Biochemist: The target is pseudaminic acid cytidylyltransferase from Campylobacter: MRSICVIPARGGSKRIPHKNIVDFFGKPLISYAIQTAKKAEIFDEIIVSTDDEDIANISIKYGANVPNLRPKELSDDFTSSDEVEDFVVKEFIKQGQYFDISCQLYATAVLLKPQFLKLGYKALLNDKNLQYSLGVCEFPSTIFRSFELIDDKCKMFYPNHYLTRSQDLPKAYFDAGQFCFRRLNIPREINVFDKCTKAIILPRELVCDIDTMQDLEFAKKLYAISIKDKND

The starting nanobody, numbered sequentially like the target, is: QVQLVESGGGVVQPGRSLRLSCAASGFPFKFSDMGWYRQAPGKQRELVASIEFIDGKTNYADSVKGRFTISRDNSKNTMYLQMNSLKPEDTAVYYCAKDFELGGKKEYYWGQGTQVTVSS

Modelled complex:
Amino acid sequence: MRSICVIPARGGSKRIPHKNIVDFFGKPLISYAIQTAKKAEIFDEIIVSTDDEDIANISIKYGANVPNLRPKELSDDFTSSDEVEDFVVKEFIKQGQYFDISCQLYATAVLLKPQFLKLGYKALLNDKNLQYSLGVCEFPSTIFRSFELIDDKCKMFYPNHYLTRSQDLPKAYFDAGQFCFRRLNIPREINVFDKCTKAIILPRELVCDIDTMQDLEFAKKLYAISIKDKND
Amino acid sequence: QVQLVESGGGVVQPGRSLRLSCAASGFPFKFSDMGWYRQAPGKQRELVASIEFIDGKTNYADSVKGRFTISRDNSKNTMYLQMNSLKPEDTAVYYCAKDFELGGKKEYYWGQGTQVTVSS
Repeated sequence: MRSICVIPARGGSKRIPHKNIVDFFGKPLISYAIQTAKKAEIFDEIIVSTDDEDIANISIKYGANVPNLRPKELSDDFTSSDEVEDFVVKEFIKQGQYFDISCQLYATAVLLKPQFLKLGYKALLNDKNLQYSLGVCEFPSTIFRSFELIDDKCKMFYPNHYLTRSQDLPKAYFDAGQFCFRRLNIPREINVFDKCTKAIILPRELVCDIDTMQDLEFAKKLYAISIKDKND
Repeated sequence: QVQLVESGGGVVQPGRSLRLSCAASGFPFKFSDMGWYRQAPGKQRELVASIEFIDGKTNYADSVKGRFTISRDNSKNTMYLQMNSLKPEDTAVYYCAKDFELGGKKEYYWGQGTQVTVSS
């Protein structure tokens, strides 16, 4: 059983310049995802896919492999992580190297612990009928009593649930934006949010999607708290 | 745009000291390996000292070991070379360098250089 970790990390970012290598407690942001993947000890290859020479150099120094810079046509705002993963796997196949399982790992997964990657990998090893395992997080409150705002006035998505107790409604989960494992060498199932996928539930304090400077500052606060809790 | 600007060169007597500075911009200085190189007239450019970003590991040419000290200040994006006990053999143009790796091959960005002349 051969496994590959793919960390997409393009150089372009409008809201946080060079986001993937911005300073995070003395280390470049992407180093945390790389080190977590290494510490999980489940990957035969850990690949950072980037079009940026500084991201590539830094990634190599932290123990990832960067065989080639990503082509520009696969580095724009519209290129999906699935397209990046497919490119990386195809380049290995051209060299006679094949994998059974892939993992897309977010370059911004600074709070993720290795044990959750191990759980995601094990889920696919233990059930040959699964195509995916996905890091997810529980919504902090019911989505069935949620509403949108129209001119600052509320409109419920599900008005029938106005009087429904939260404990009588199902729990809801969202894609945590941390990792997704995929069984290779079978046709890709388009809908990941379905029965072909096992959810790996992540603690809320270990999940932060970093897109804005506010997200980055919040991630720093969560990280600092996690260090203090271990020391206490 | 990578920019490297050396300063602090000059003419000094043997046994004296100089401190070179390299002001850097246009790249993530804190997370880049840096080095000083020199080129004497009619000779090839040679490594003098290097400093890695990941653990601060330094390397020195045998000819300068014990006399020269490389350092960096990440808050100022500046690399330094303290040159003590200067000898006439140290006369050269000194270059600041930033490296990067592409396709398994190490490459460099260079500054314009600063002249160091050691003579009586």

Structural biologist: All structures and binding changes here are computed predictions, not measurements.

Biochemist: What does F31H in the binder's CDR1 do?

Structural biologist: Predicted affinity falls sharply. Binder Phe31 lies against target Asp23, Gly26, Lys27, Pro28 and Ile58, whereas the histidine mutant cannot be placed reliably. A smaller, more polar ring probably suits this patch poorly.

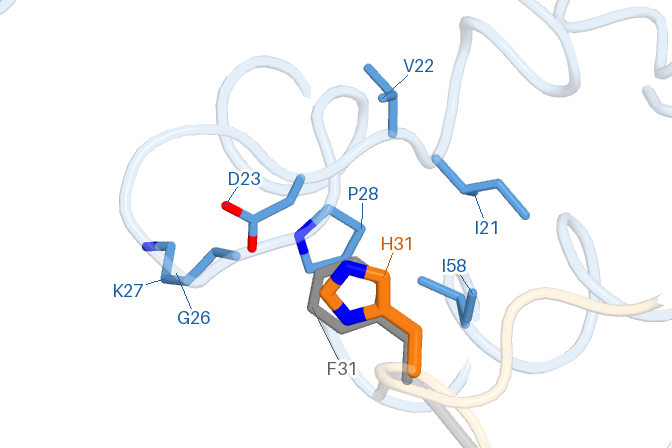
F31H, with the old side chain gray, the new one orange and target residues blue, including Asp23, Pro28 and Ile58. Here and below, any dashes link polar atoms that lie close in one sampled model; the text follows the consensus of the predictions, so the two can differ.

Biochemist: And D33Y, in the same loop?

Structural biologist: It is a far poorer predicted binder. The binder's Asp33 forms a salt bridge with target Lys61, which neutral tyrosine cannot replace, and no dependable binding arrangement emerges.

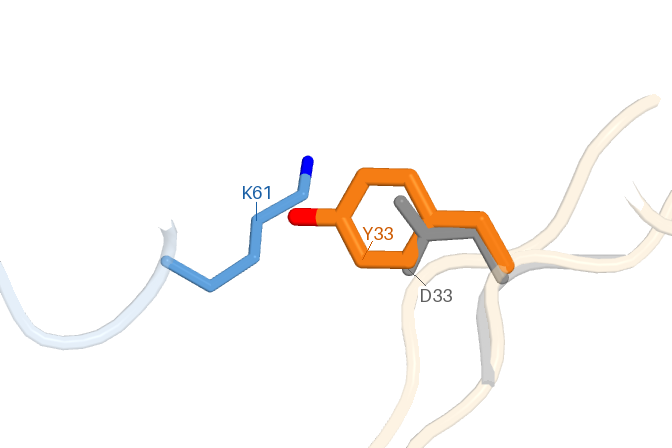
D33Y laid onto the earlier design's pose, beside target Lys61.

Biochemist: How does F31M fare?

Structural biologist: Computed binding goes down steeply, and the binder's placement becomes uncertain. Methionine is hydrophobic but flexible, so the packing around target Pro28 and Ile58 may also depend on phenylalanine's flat, rigid shape.

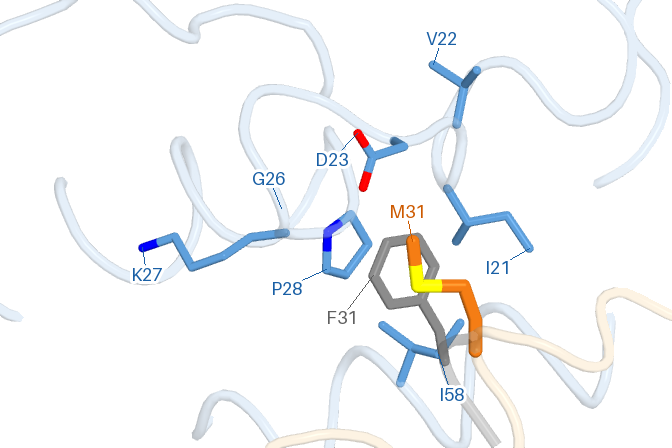
F31M among target residues including Lys27, Pro28 and Ile58.

Biochemist: What about P28A in CDR1?

Structural biologist: Predicted affinity is about the same, so the starting design stays. Binder Pro28 rests on target Ile21 and Asp54. Alanine loses Ile21 but still touches Asp54 and hydrogen-bonds to it through the backbone, while binder Tyr109 gains packing against target Glu53. These changes may cancel out.

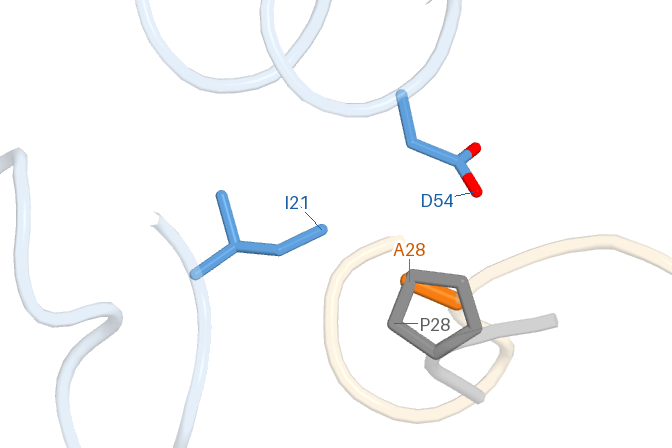
P28A beside target Ile21 and Asp54.

Biochemist: What happens with D33G?

Structural biologist: The modelled interface deteriorates badly. Glycine removes the carboxylate that pairs with target Lys61, and the complex is no longer predicted with confidence. With a large and a tiny replacement both costly, the missing charge is a likely cause.

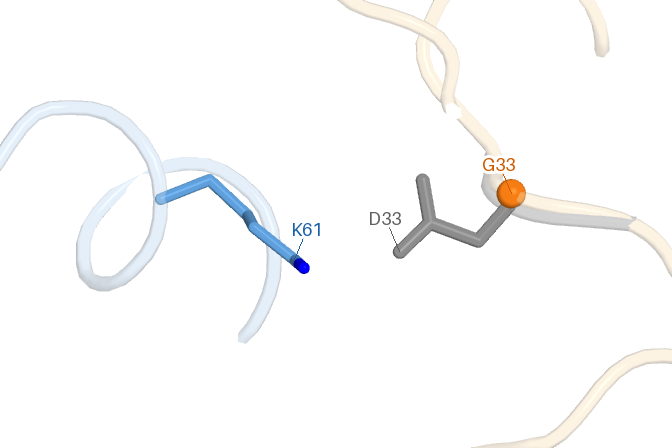
D33G superimposed on the earlier design's pose, with target Lys61.

Biochemist: And D99I, in CDR3?

Structural biologist: Predicted affinity rises, making this mutant the best design so far. Binder Asp99 only grazes target Asn57, and isoleucine has no consistent partner on the target, so the contacts do not explain the gain.

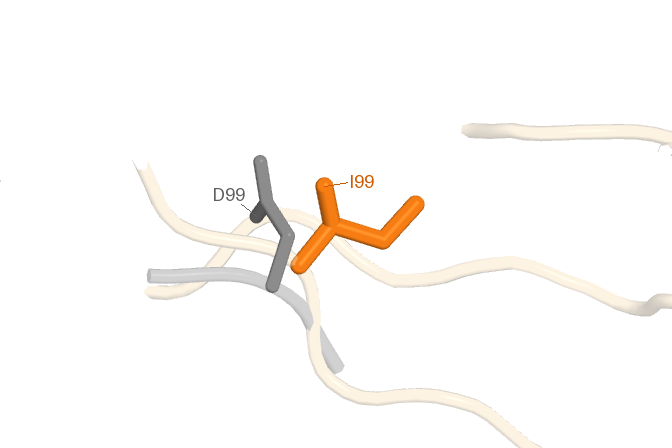
D99I, with no target residue close enough to draw.

Biochemist: With Ile99 carried forward, what does P28L do?

Structural biologist: Computed binding goes down. Leucine keeps target Ile21 and reaches His18, but gives up Asp54. The longer side chain may not fit where proline and alanine do.

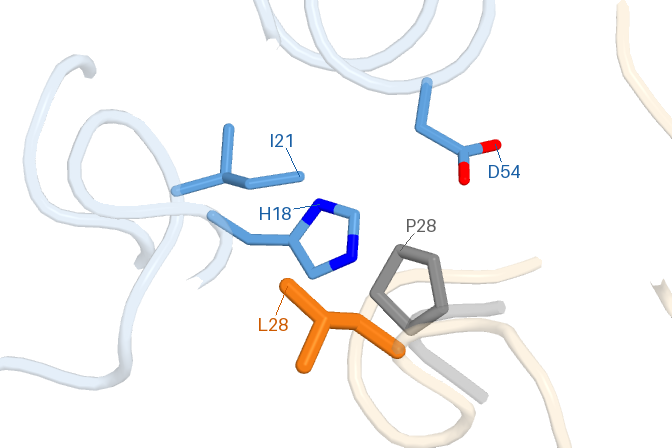
P28L near target His18, Ile21 and Asp54.

Biochemist: What comes of E107K in CDR3?

Structural biologist: The modelled interface improves, and the substitution is kept. Neither side chain holds a steady contact with the target, but elsewhere binder Glu52 gains a salt bridge to target Lys61. The effect may be indirect, and a positive charge may also suit the acidic surface around target Glu53 and Asp54.

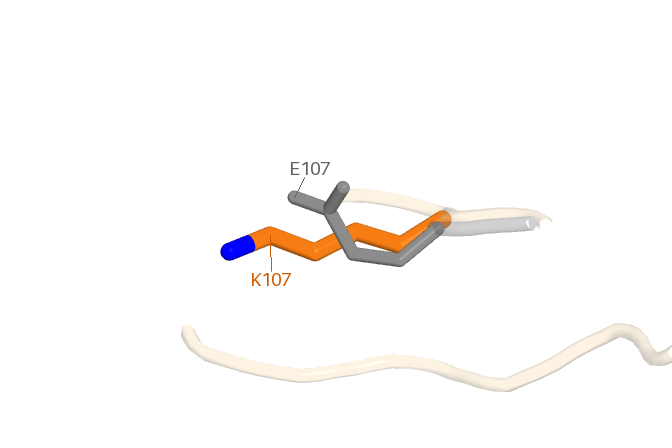
E107K, with no target residue within drawing distance.

Biochemist: And F100Y, also in CDR3?

Structural biologist: Computed binding holds roughly level, so it is not adopted. Both rings lie against target Glu53 and Asn57. Tyrosine adds a hydrogen bond to Glu53, which may only repay the cost of taking those groups away from water.

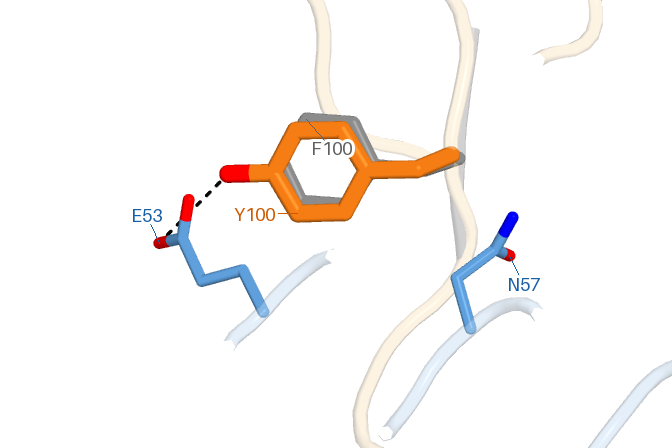
F100Y beside target Glu53 and Asn57.

Biochemist: How does E52D/F100L compare?

Structural biologist: It is a better predicted binder and becomes the best design so far. In CDR2, Asp52 preserves the salt bridge to target Lys61, while Leu100 preserves the packing on target Glu53 and Asn57. Binder Lys107 now pairs with target Glu53, and binder Lys30 settles against target Gly26. Smaller side chains may allow a closer fit, but neither substitution can be credited alone.

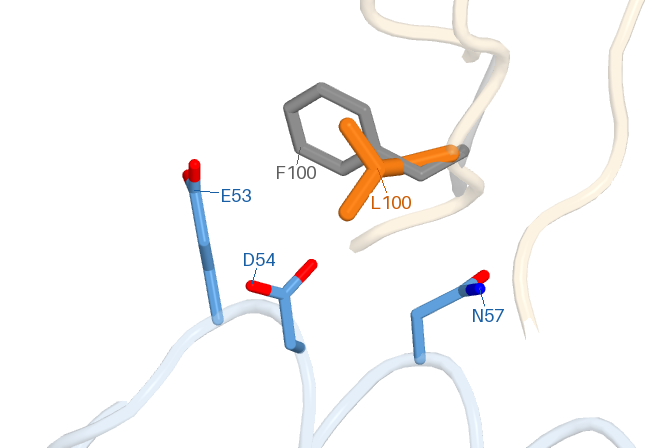
F100L with target Glu53, Asp54 and Asn57.

Biochemist: On that background, what about P28R?

Structural biologist: Predicted affinity falls a long way. Arginine touches target Ile21 and Val22 and hydrogen-bonds to the backbone of Pro17, but leaves Asp54. Binder Lys107 also takes over from Tyr109 in packing against target Glu53. The long side chain plausibly shifts the binder despite its new contacts.

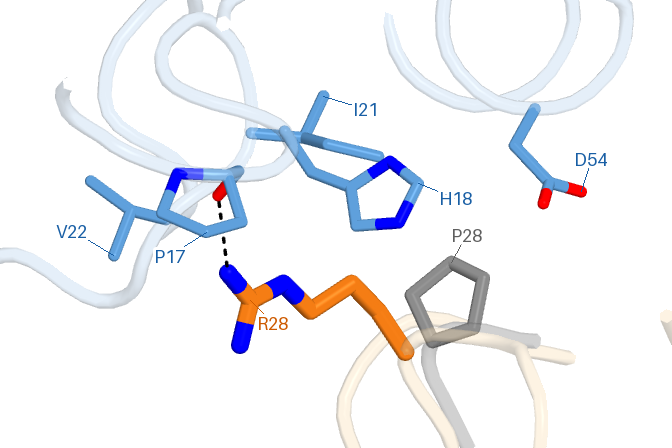
R28 of the P28R mutant near target Pro17, Ile21, Val22 and Asp54.

Biochemist: What does F31I give?

Structural biologist: A much poorer predicted binder. Isoleucine touches only target Ile21 in place of the ring's broad patch. Binder Lys30 loses target Gly26, and binder Phe53 and Ile54 both lose target Tyr62, suggesting that Phe31 helps seat CDR2 as well.

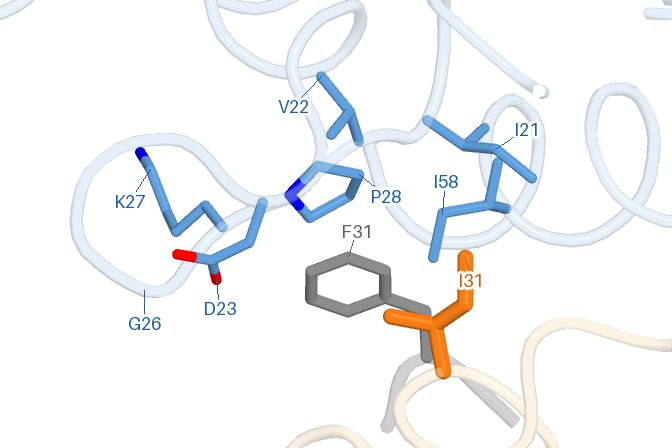
F31I among target residues including Ile21, Gly26 and Ile58.

Biochemist: And D52Q?

Structural biologist: Predicted affinity is essentially unchanged, and Asp52 stays. Glutamine gives up the salt bridge to target Lys61 and finds no lasting replacement. That bridge seems dispensable, perhaps because binder Asp33 already pairs with the same lysine.

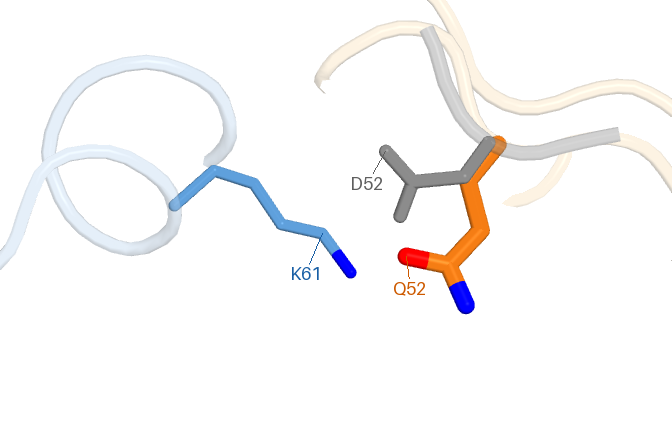
D52Q beside target Lys61.

Biochemist: How does I54E/L100V fare?

Structural biologist: The modelled interface deteriorates. In CDR2, binder Ile54 leans on target Lys61 and Tyr62, while glutamate keeps only Tyr62 and forms no salt bridge with the lysine. Val100 retains leucine's partners, target Glu53 and Asn57. Lost packing at position 54 is a plausible cause, though the two effects cannot be separated.

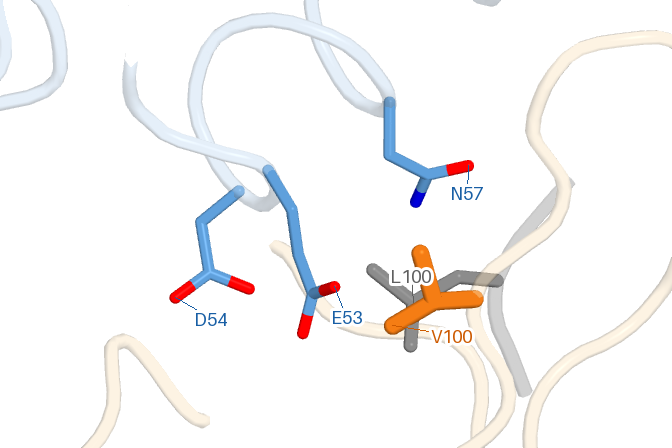
L100V with target Glu53, Asp54 and Asn57.

Biochemist: What happens with F31Q?

Structural biologist: Computed binding goes down heavily. Glutamine touches target Ile21 and Ile58 and hydrogen-bonds to the Ile21 backbone, but loses Asp23, Gly26, Lys27 and Pro28. Binder Lys30 also comes away from target Gly26. A polar bond apparently cannot make up for the ring's packing.

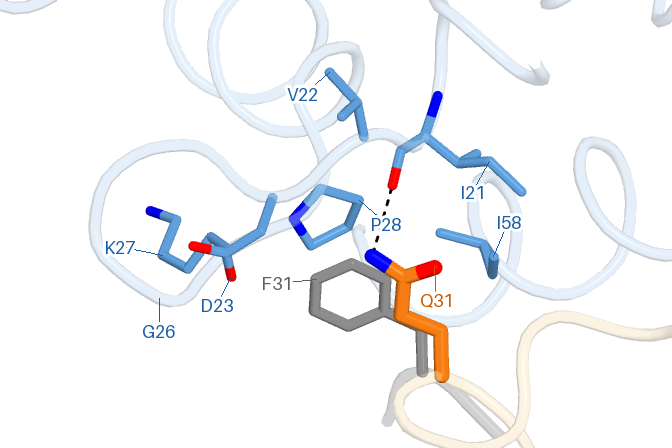
F31Q among target residues including Ile21, Asp23 and Ile58.

Biochemist: And P28T/I54L?

Structural biologist: This mutant is a poorer predicted binder. Threonine merely brushes target His18 and Ile21, without proline's contact to Asp54, and leucine keeps target Tyr62 but loses Lys61. Either loss, or both, could be responsible.

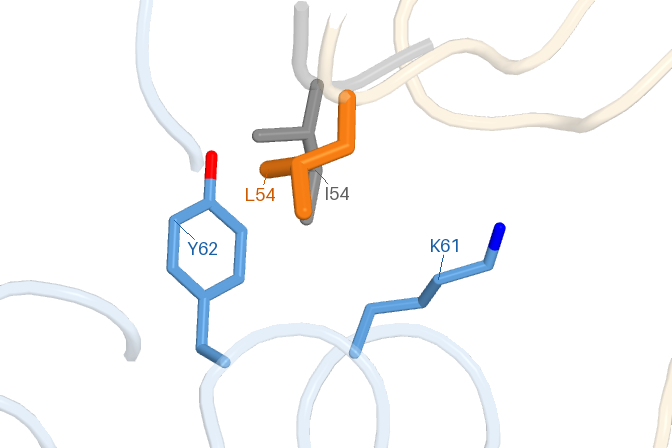
I54L beside target Lys61 and Tyr62.

Biochemist: What does I54W do?

Structural biologist: The modelled interface deteriorates severely. Tryptophan hardly meets target Lys61 and Tyr62, where isoleucine packs, and binder Lys30 loses target Gly26. The indole is probably too bulky to settle there.

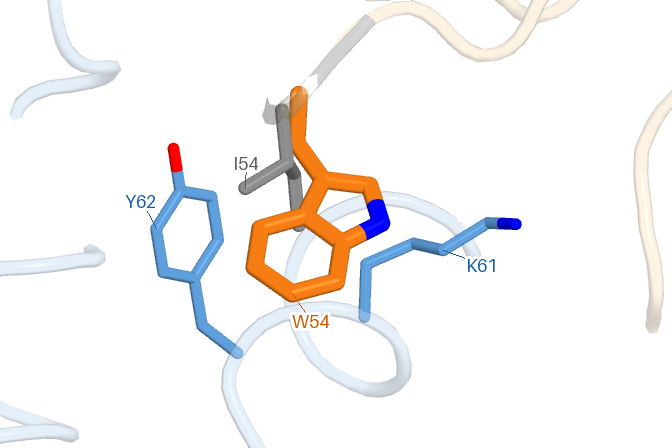
I54W beside target Lys61 and Tyr62.

Biochemist: Which design comes out best overall?

Structural biologist: E52D/D99I/F100L/E107K, a far better predicted binder than the start, with a confidently modelled interface. Its sequence is: QVQLVESGGGVVQPGRSLRLSCAASGFPFKFSDMGWYRQAPGKQRELVASIDFIDGKTNYADSVKGRFTISRDNSKNTMYLQMNSLKPEDTAVYYCAKILELGGKKKYYWGQGTQVTVSS

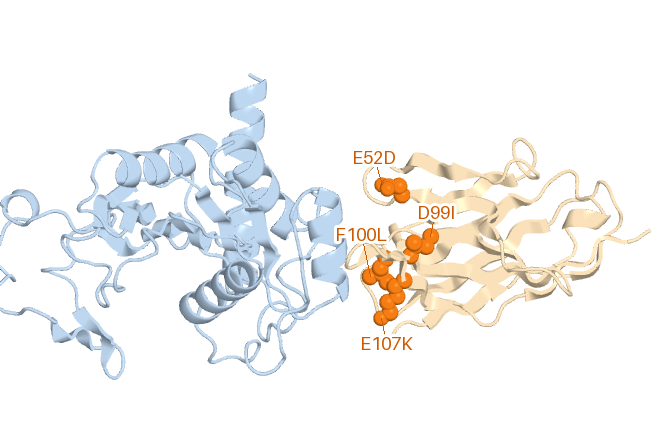
The final complex, with the target pale blue, the binder pale orange and side chains that differ from the start as orange spheres.

Biochemist: So what does this target want from a binder?

Structural biologist: In CDR1, the predictions favor phenylalanine at 31, covering the target's loop around Gly26 and its helical Ile58, and aspartate at 33, facing target Lys61. Position 28 suits a compact proline or alanine that stays against target Asp54. In CDR2, Phe53 and Ile54 supply hydrophobic packing on target Lys61 and Tyr62, while the charge at 52 appears optional.

In CDR3, Leu100 and Leu102 lie along target Glu53 and Asn57, Tyr109 hydrogen-bonds to Glu53, and isoleucine is preferred to aspartate at 99 for reasons the contacts leave open. Binder Lys30, Lys98 and Lys107 complement target Asp23, Asp54 and Glu53 respectively, though only position 107 is varied here.

The predictions argue against replacing binder Phe31 or Asp33, putting long side chains at 28, or placing tryptophan at 54. They also disfavor trading broad packing for an extra hydrogen bond.